User: What surface does this nanobody cover on its target, an aerobactin siderophore biosynthesis IucA/IucC-like C-terminal domain-containing protein?

Target: MRPEWVERELLDFGVHITNGPMTSDRTLAALFSEAAVMRLLEAEKEAMHAPNLAVAASMFSKRYAYLAVSSSLYLMTLYDGVYQFPPAACAFREDRKIEMDEAACSFVPLEGDRHEWREKVVRELFTECVTPLLDVLNRTSKLSYRILWENVAVRINSLYRSMMREAEEPAVKQRVREDYLYLKQAAGDVFGAQQNPFQHSLNLDDSLLETSNRKTCCMYYKLEKKSESLDYCLVCPLEKKKGTACS

Starting nanobody: EVQLQASGGGFVQPGGSLRLSCAASGATFSLLAAGWFRQAPGKEREFVSAISWSDSNKHYYADSVKGRFTISRDNSKNTVYLQMNSLRAEDTATYYCAWDADGNLESDVDYWGQGTQVTVSS

Structure prediction before any mutation:
């Protein structure tokens, strides 16, 4: 039964399901330790010629959000299902992709009330797989939580804008909108936080096709241009070569 | 499977123009940054141009092509383009498109297209 379509969708996000021994010992569970994250960040810093560990942490968190958050939310919203990311059975590869042990992971379709199911999916994703890693990145690199959560928010905004633009059926468009609003309005404990970290940074307008005309989030980032990770979050492929494109 | 098809290469005289395109098939290419690289025989692959993912207006060019080349994308067709004007002999190379979720097109790239040959000669 398993679903070749799920494997194909995950592969498009850089998430590989393996049915043999994992090739990497950088399990997500191992990366919840400061020593393991420090080693990863030093390697990433060297590979990308980053000026410090905070920049490396920003780039890693942005990559991880694409691999784990965008892929999971894509399945949740478009396919009413979840592919679980048990931290001990998932590993970050040296080519900056995730591999998953097929024996420990499975696709679980929607069961029961969708509102309750959605909260469970989002809570498990963030409290088990995302927030613990952001906590370790903050402690090891000193990169602020605001920047770490913004790296996640940028991925969510891009994903939901893309899904809204490509959706053709009214029911799918409605689900895309409802799930985006849920992420923006959910209680902070769903994300393992005191306050919802996305309240201001999920800034698509009501159509989900454009950012809000107020641009309050963009103005805060301009006032925070001392934060170089914001420039990297906007995906400037030459930022390191130019060094100043996003200063 | 992600499949990238580059086209538009060919033979052209100096001063001429070519337009390269690279179409992707796959679910999420609007979420990726895109770029063009080239490799002349006996040389290492070098950066030509990049465009950020669809929510940004950022475009980047190597100094050697700035003002002559223009990158663009059409997300409804999952396609990136490179308009090459005022071509010179030193532009002769195999051109590759690239797509990457991080926009870090200087190191590991998520997807490479097959190359298309551009030859500029009198």
């Amino acid at each position: 039964m398993r679903p070749e379509w799920v494997e194909r969708e995950l592969l498009d996000f850089g998430v590989h399901i393996t049915n043999g021994p994992m090739t990497s010992d950088r399990t997500l569970a191992a990366l919840f330790s400061e020593a393991a994250v420090m080693r990863l960040l030093e390697a990433e810093k060297e590979a990308m010629h980053a000026p410090n560990l905070a920049v490396a942490a920003s780039m890693f968190s942005k990559r991880y959000a694409y691999l784990a958050v965008s892929s999971s939310l894509y399945l949740m919203t478009l396919y009413d299902g979840v592919y679980q990311f048990p931290p001990a059975a998932c590993a970050f590869r040296e080519d900056r992709k995730i591999e998953m042990d097929e024996a420990a992971c499975s696709f679980v379709p929607l069961e029961g009330d969708r509102h309750e199911w959605r909260e469970k999916v989002v809570r498990e994703l963030f409290t088990e797989c995302v927030t613990p890693l952001l906590d370790v990145l903050n402690r090891t690199s000193k990169l602020s939580y605001r920047i770490l959560w913004e790296n996640v928010a940028v991925r969510i905004n891009s994903l939901y804008r893309s899904m809204m633009r490509e959706a053709e059926e009214p029911a799918v468009k409605q689900r895309v909108r409802e799930d985006y609003l849920y992420l923006k309005q959910a209680a902070g404990d769903v994300f393992g936080a005191q306050q919802n970290p996305f309240q201001h940074s999920l800034n698509l307008d009501d159509s989900l096709l454009e950012t809000s005309n107020r641009k309050t989030c963009c103005m805060y980032y301009k006032l925070e241009k001392k934060s170089e990770s914001l420039d990297y979050c906007l995906v400037c492929p030459l930022e390191k070569k130019k060094g100043t494109a996003c200063s | 499977e992600v499949q990238l098809q580059a086209s538009g290469g060919g033979f052209v005289q100096p001063g001429g123009s070519l337009r390269l395109s690279c179409a992707a098939s796959g679910a999420t290419f609007s979420l990726l940054a895109a770029g063009w690289f080239r490799q002349a025989p006996g040389k290492e692959r070098e950066f030509v141009s990049a465009i950020s993912w669809s929510d940004s207006n950022k475009h980047y060019y190597a100094d050697s092509v700035k003002g002559r080349f223009t990158i663009s994308r059409d997300n409804s067709k999952n396609t990136v383009y490179l308009q090459m004007n005022s071509l010179r002999a030193e532009d002769t190379a195999t051109y590759y498109c690239a797509w990457d979720a991080d926009g870090n097109l200087e190191s590991d790239v998520d997807y490479w297209g097959q190359g298309t040959q551009v030859t500029v000669s009198s």

Reply: It covers a largely helical surface, where the target's aromatic F13 and Y66 lie near its basic R63, R96, R155 and R161. Numbering runs sequentially along each chain, without an antibody scheme. All structures and outcomes here come from computation, not from measurement.

User: What happens with T to I at position 28 and K to T at position 58 of the binder?

Reply: The pair is predicted to improve binding and becomes the current lead. In CDR1, I28 rests against target F13, as threonine does. In CDR2, the shorter T58 settles onto target L234, which lysine only grazes. That nonpolar contact may help, though binder D55 loses its salt bridge to target R161.

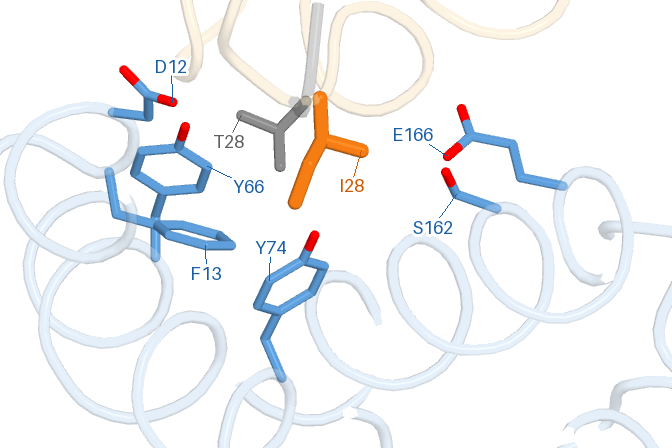
T to I at position 28 near target F13, with the old side chain gray, the new one orange and target residues blue. Here and below, any dashes link polar atoms that lie close in one sampled model; the text follows the consensus of the predictions, so the two can differ.

User: What about S to R at position 54 with D to S at position 110?

Reply: The predicted loss is large, with no reliable placement of the binder. Arginine brings positive charge near target R161, while serine cannot keep the salt bridge from CDR3's D110 to target R63. Either could be responsible.

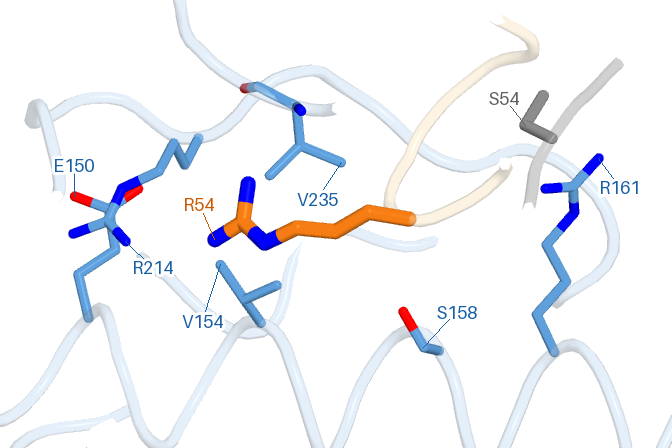
S to R at position 54, laid onto the earlier pose, near target S158 and R161.

User: And L to Y at position 31 with S to D at position 52?

Reply: This variant is far less likely to bind, by the model, and has no dependable pose. Binder L31 nestles among target F13, S158, L159 and S162, where tyrosine may be too large. Aspartate also puts a charge beside the target's nonpolar L234.

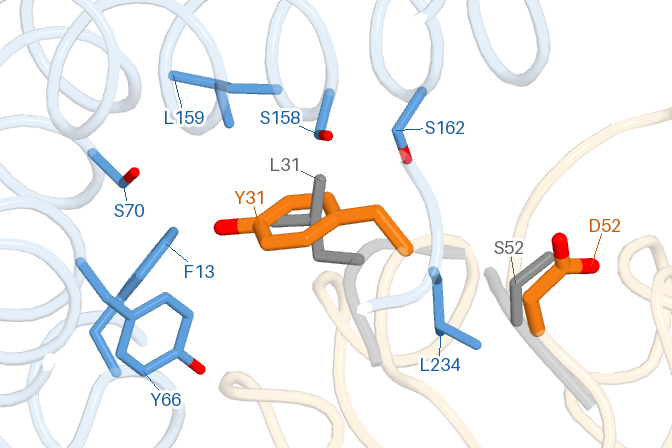
L to Y at position 31 and S to D at position 52, with target F13, L159 and L234.

User: How do A to Y at position 27 and A to I at position 33 fare?

Reply: They make a much poorer predicted binder, whose position is uncertain. Neither alanine engages the target much in the current lead, so lost contacts explain little. Added bulk may crowd the interface or distort CDR1.

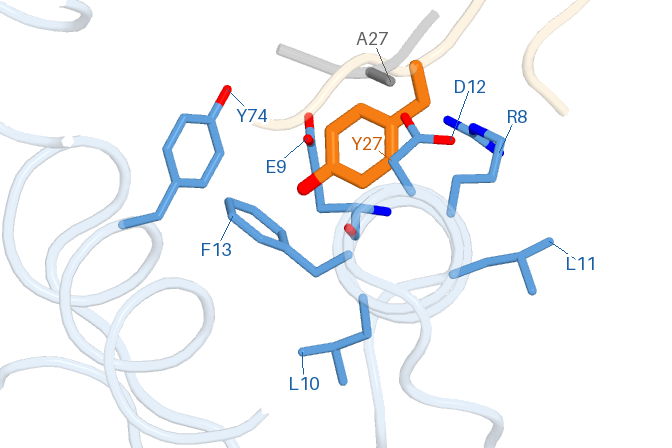
A to Y at position 27, laid onto the earlier pose, near target E9, D12 and F13.

User: What about A to S at position 27 with L to F at position 105?

Reply: The modelled interaction gets stronger, and both substitutions enter the current lead. Serine adds a small hydroxyl that hydrogen-bonds to target E9. In CDR3, F105 only brushes target Y220 and L230, like leucine. The new bond is a plausible cause, but is not tested alone.

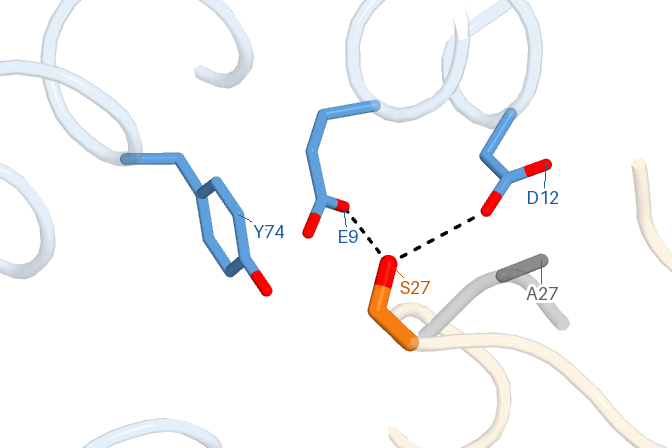
A to S at position 27, with target E9 and D12.

User: And I to T at position 28 with A to I at position 101?

Reply: This is a predicted gain, and it becomes the current lead. T28 keeps the packing on target D12 and F13 and adds a hydrogen bond to the D12 backbone. In CDR3, I101 retains alanine's contact with target Y66 and backbone bond to target R155, while also reaching target R63. Its branched side chain probably fills that space better.

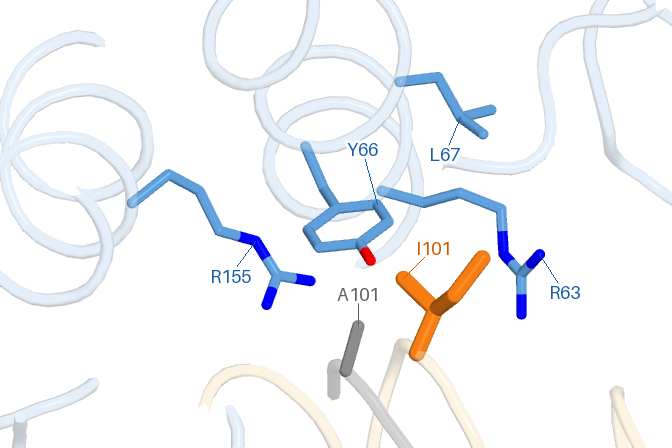
A to I at position 101, with target R63, Y66 and R155.

User: What do T to E at position 28 and N to I at position 104 do?

Reply: They are predicted to impair binding severely, leaving no trustworthy pose. Glutamate replaces the bonding hydroxyl with negative charge beside target D12, which may repel it. Binder N104 has only marginal contact with target M48 and L223 to lose.

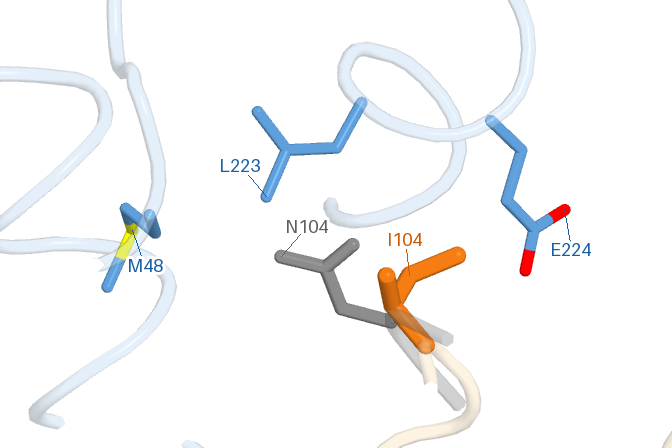
N to I at position 104, laid onto the earlier pose, near target M48 and L223.

User: How about S to D at position 30 with S to T at position 56?

Reply: The modelled interaction gets much weaker. The binder shifts, and position 30 trades a hydrogen bond to target S162 for a salt bridge to target R165. Position 56 makes no lasting contact either way. The new charge pair apparently cannot compensate for the displacement.

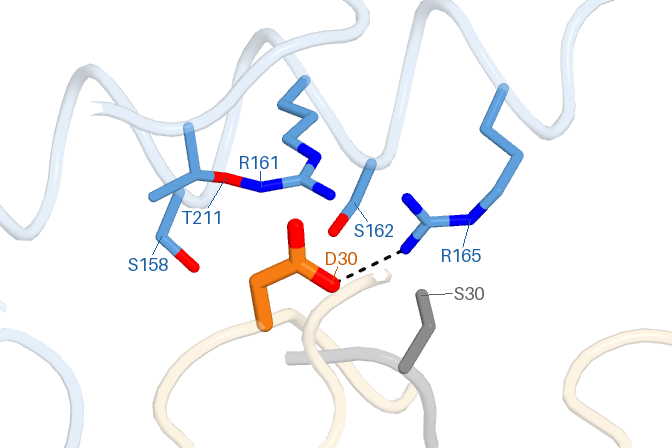
S to D at position 30, with the old binder laid onto the new pose, near target S162 and R165.

User: And E to R at position 106 with S to A at position 107?

Reply: Predicted binding is essentially unchanged, so the current lead stays. Position 106 leaves target K226 and just skims target H49, while alanine lies against target M48 as serine does. This part of CDR3 seems tolerant, even of reversed charge.

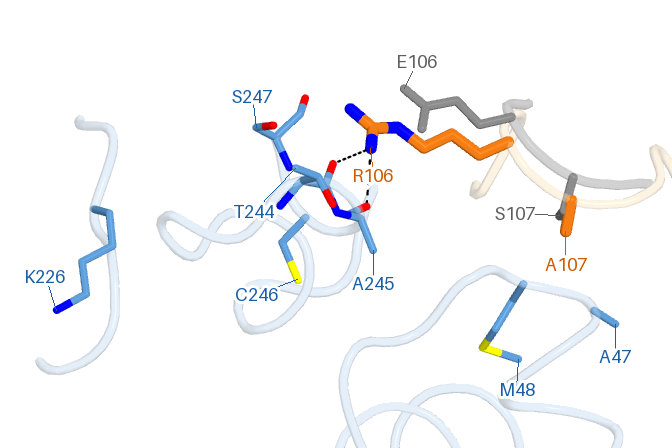
E to R at position 106 and S to A at position 107, with target M48 and K226.

User: What about T to I at position 28 with N to I at position 104?

Reply: The result is a poorer predicted binder. I104 gains packing on target M59, Y220 and L223, and I28 reaches target Y74. However, the bonds from binder T28 and the S27 backbone to target D12 disappear, as does binder D55's salt bridge to target R161. Those losses may outweigh the added packing.

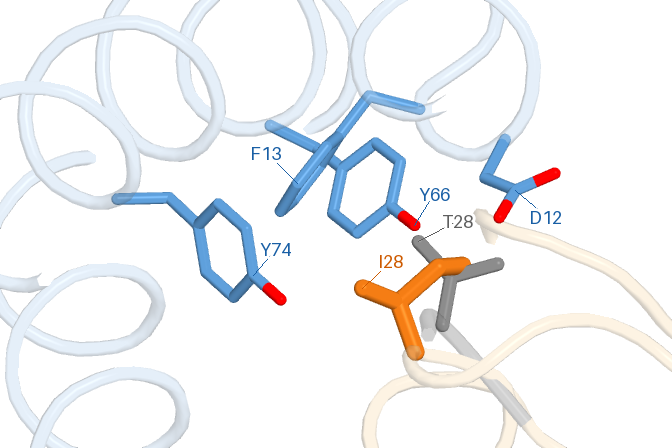
T to I at position 28, with target D12, F13 and Y74.

User: How do L to F at position 31 and T to K at position 58 compare?

Reply: They bring a predicted loss. F31 leaves target S158 and reaches target Y74 and S162. K58 bonds to the backbone of target L234 and forms a salt bridge with target E239. These added contacts do not explain the decline, though the ring may fit less comfortably than leucine.

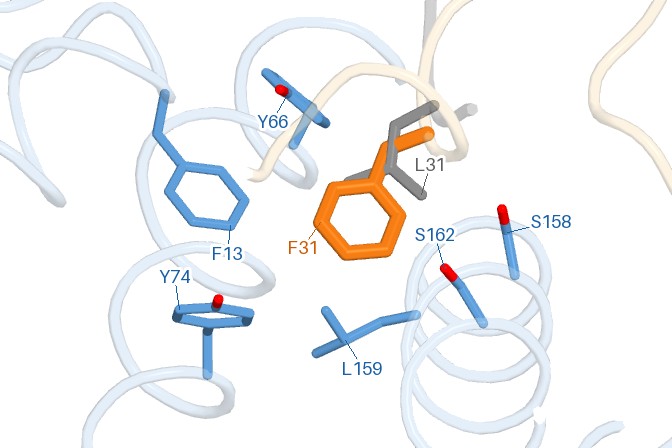
L to F at position 31, with target F13, Y66, Y74 and L159.

User: And D to E at position 55 with D to S at position 110?

Reply: The variant is much less likely to bind, by the model. The pose moves, and the longer E55 touches target R161 without a salt bridge. S110 loses both the salt bridge to target R63 and the backbone bond to target K97. Acid placement seems to matter, although the substitutions cannot be separated.

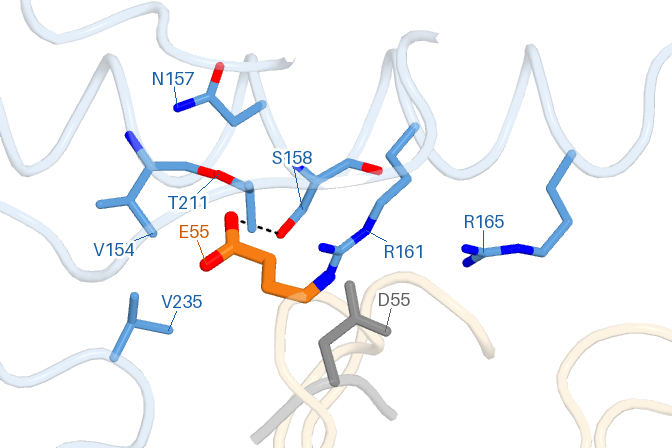
D to E at position 55, with target S158 and R161.

User: What about T to R at position 28 with L to F at position 31?

Reply: Together they are predicted to impair binding greatly. R28 gains a salt bridge to target E9 and a hydrogen bond to target Y74, but loses the bond to the target's D12 backbone. F31 again leaves target S158. Larger neighboring side chains may crowd CDR1.

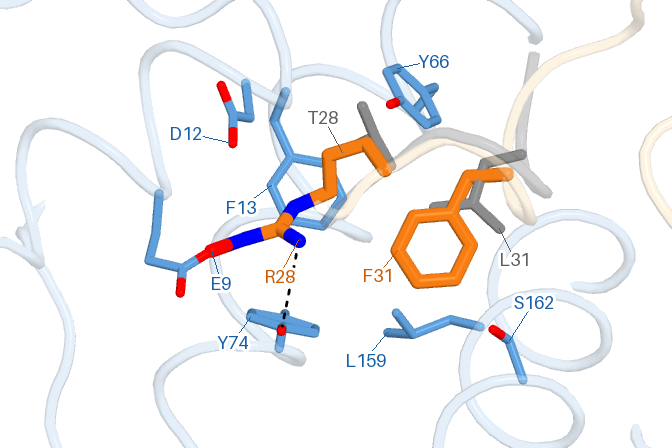
T to R at position 28 and L to F at position 31, with target E9, F13 and Y74.

User: And S to I at position 52 with D to W at position 102?

Reply: A large predicted loss follows, with no credible pose. Binder S52 has no stable target contact, but D102 forms salt bridges with target R63, R96 and R155. Tryptophan removes that charge and may be too bulky there.

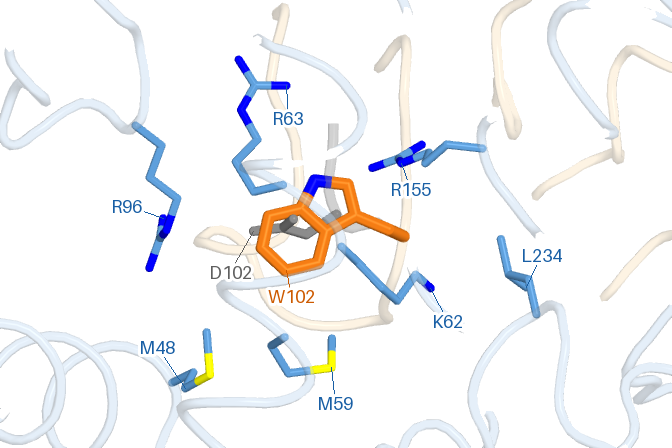
D to W at position 102, with target R63, R96 and R155.

User: What happens with G to A at position 26 and D to S at position 102?

Reply: The modelled interaction stays about as strong, and the current lead is kept. Binder A26 lies against target D12 more fully than glycine. S102 gives up the salt bridges and makes a backbone bond to target K62. The charge therefore seems dispensable, at least alongside A26, suggesting that tryptophan's bulk or the accompanying I52 explains that earlier loss.

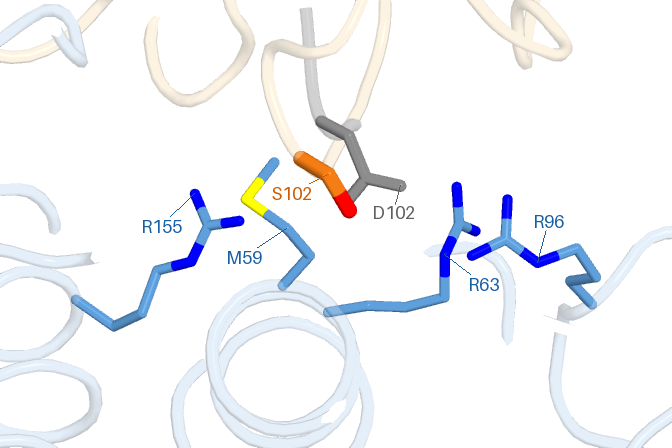
D to S at position 102, with target R63, R96 and R155.

User: How about L to Y at position 31 with Y to A at position 111?

Reply: This is a far poorer predicted binder, without a settled pose. Tyrosine again replaces the leucine lodged among target F13, Y66 and L159, and alanine removes the CDR3 ring resting on target K97. Both may contribute.

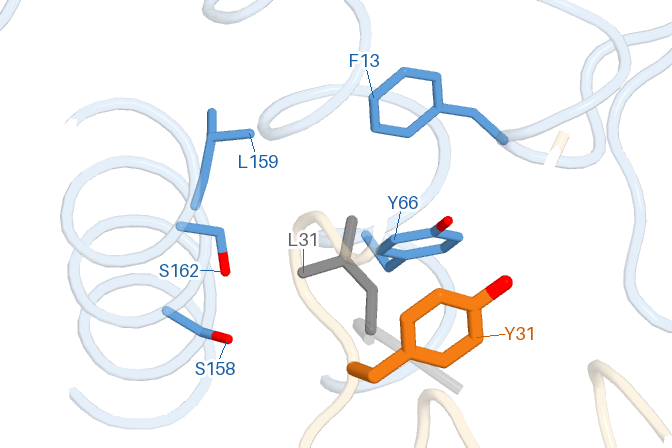
L to Y at position 31, with target F13, Y66 and L159.

User: Which design is best overall?

Reply: It carries A to S at position 27, K to T at position 58, A to I at position 101 and L to F at position 105, with threonine restored at 28. It is a far better predicted binder than the start, though its interface is modelled with only moderate confidence.

Final nanobody: EVQLQASGGGFVQPGGSLRLSCAASGSTFSLLAAGWFRQAPGKEREFVSAISWSDSNTHYYADSVKGRFTISRDNSKNTVYLQMNSLRAEDTATYYCAWDIDGNFESDVDYWGQGTQVTVSS

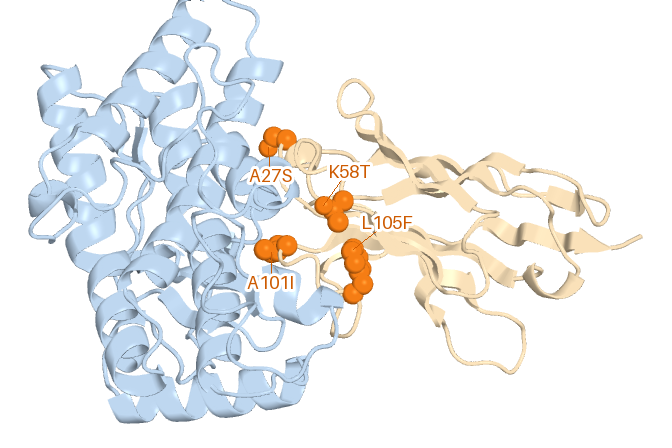
The whole final complex, with the target pale blue, the binder pale orange and side chains that differ from the start as orange spheres.

User: What does this target want from a binder?

Reply: The predictions favor small hydroxyl side chains at binder positions 27, 28 and 30, bonding to target E9, D12 and S162. They favor aliphatic residues at 31 and 101 against the target's F13 and Y66 patch, and aspartates at 55 and 110 facing target R161 and R63. Binder D102 complements the target's arginines, though serine appears tolerable.

They argue against aromatics at 27 or 31, charge at 28 or 30, tryptophan at 102 and serine at 110. Because every variant pairs substitutions, these preferences remain inferences, and extra contacts alone do not ensure a predicted gain.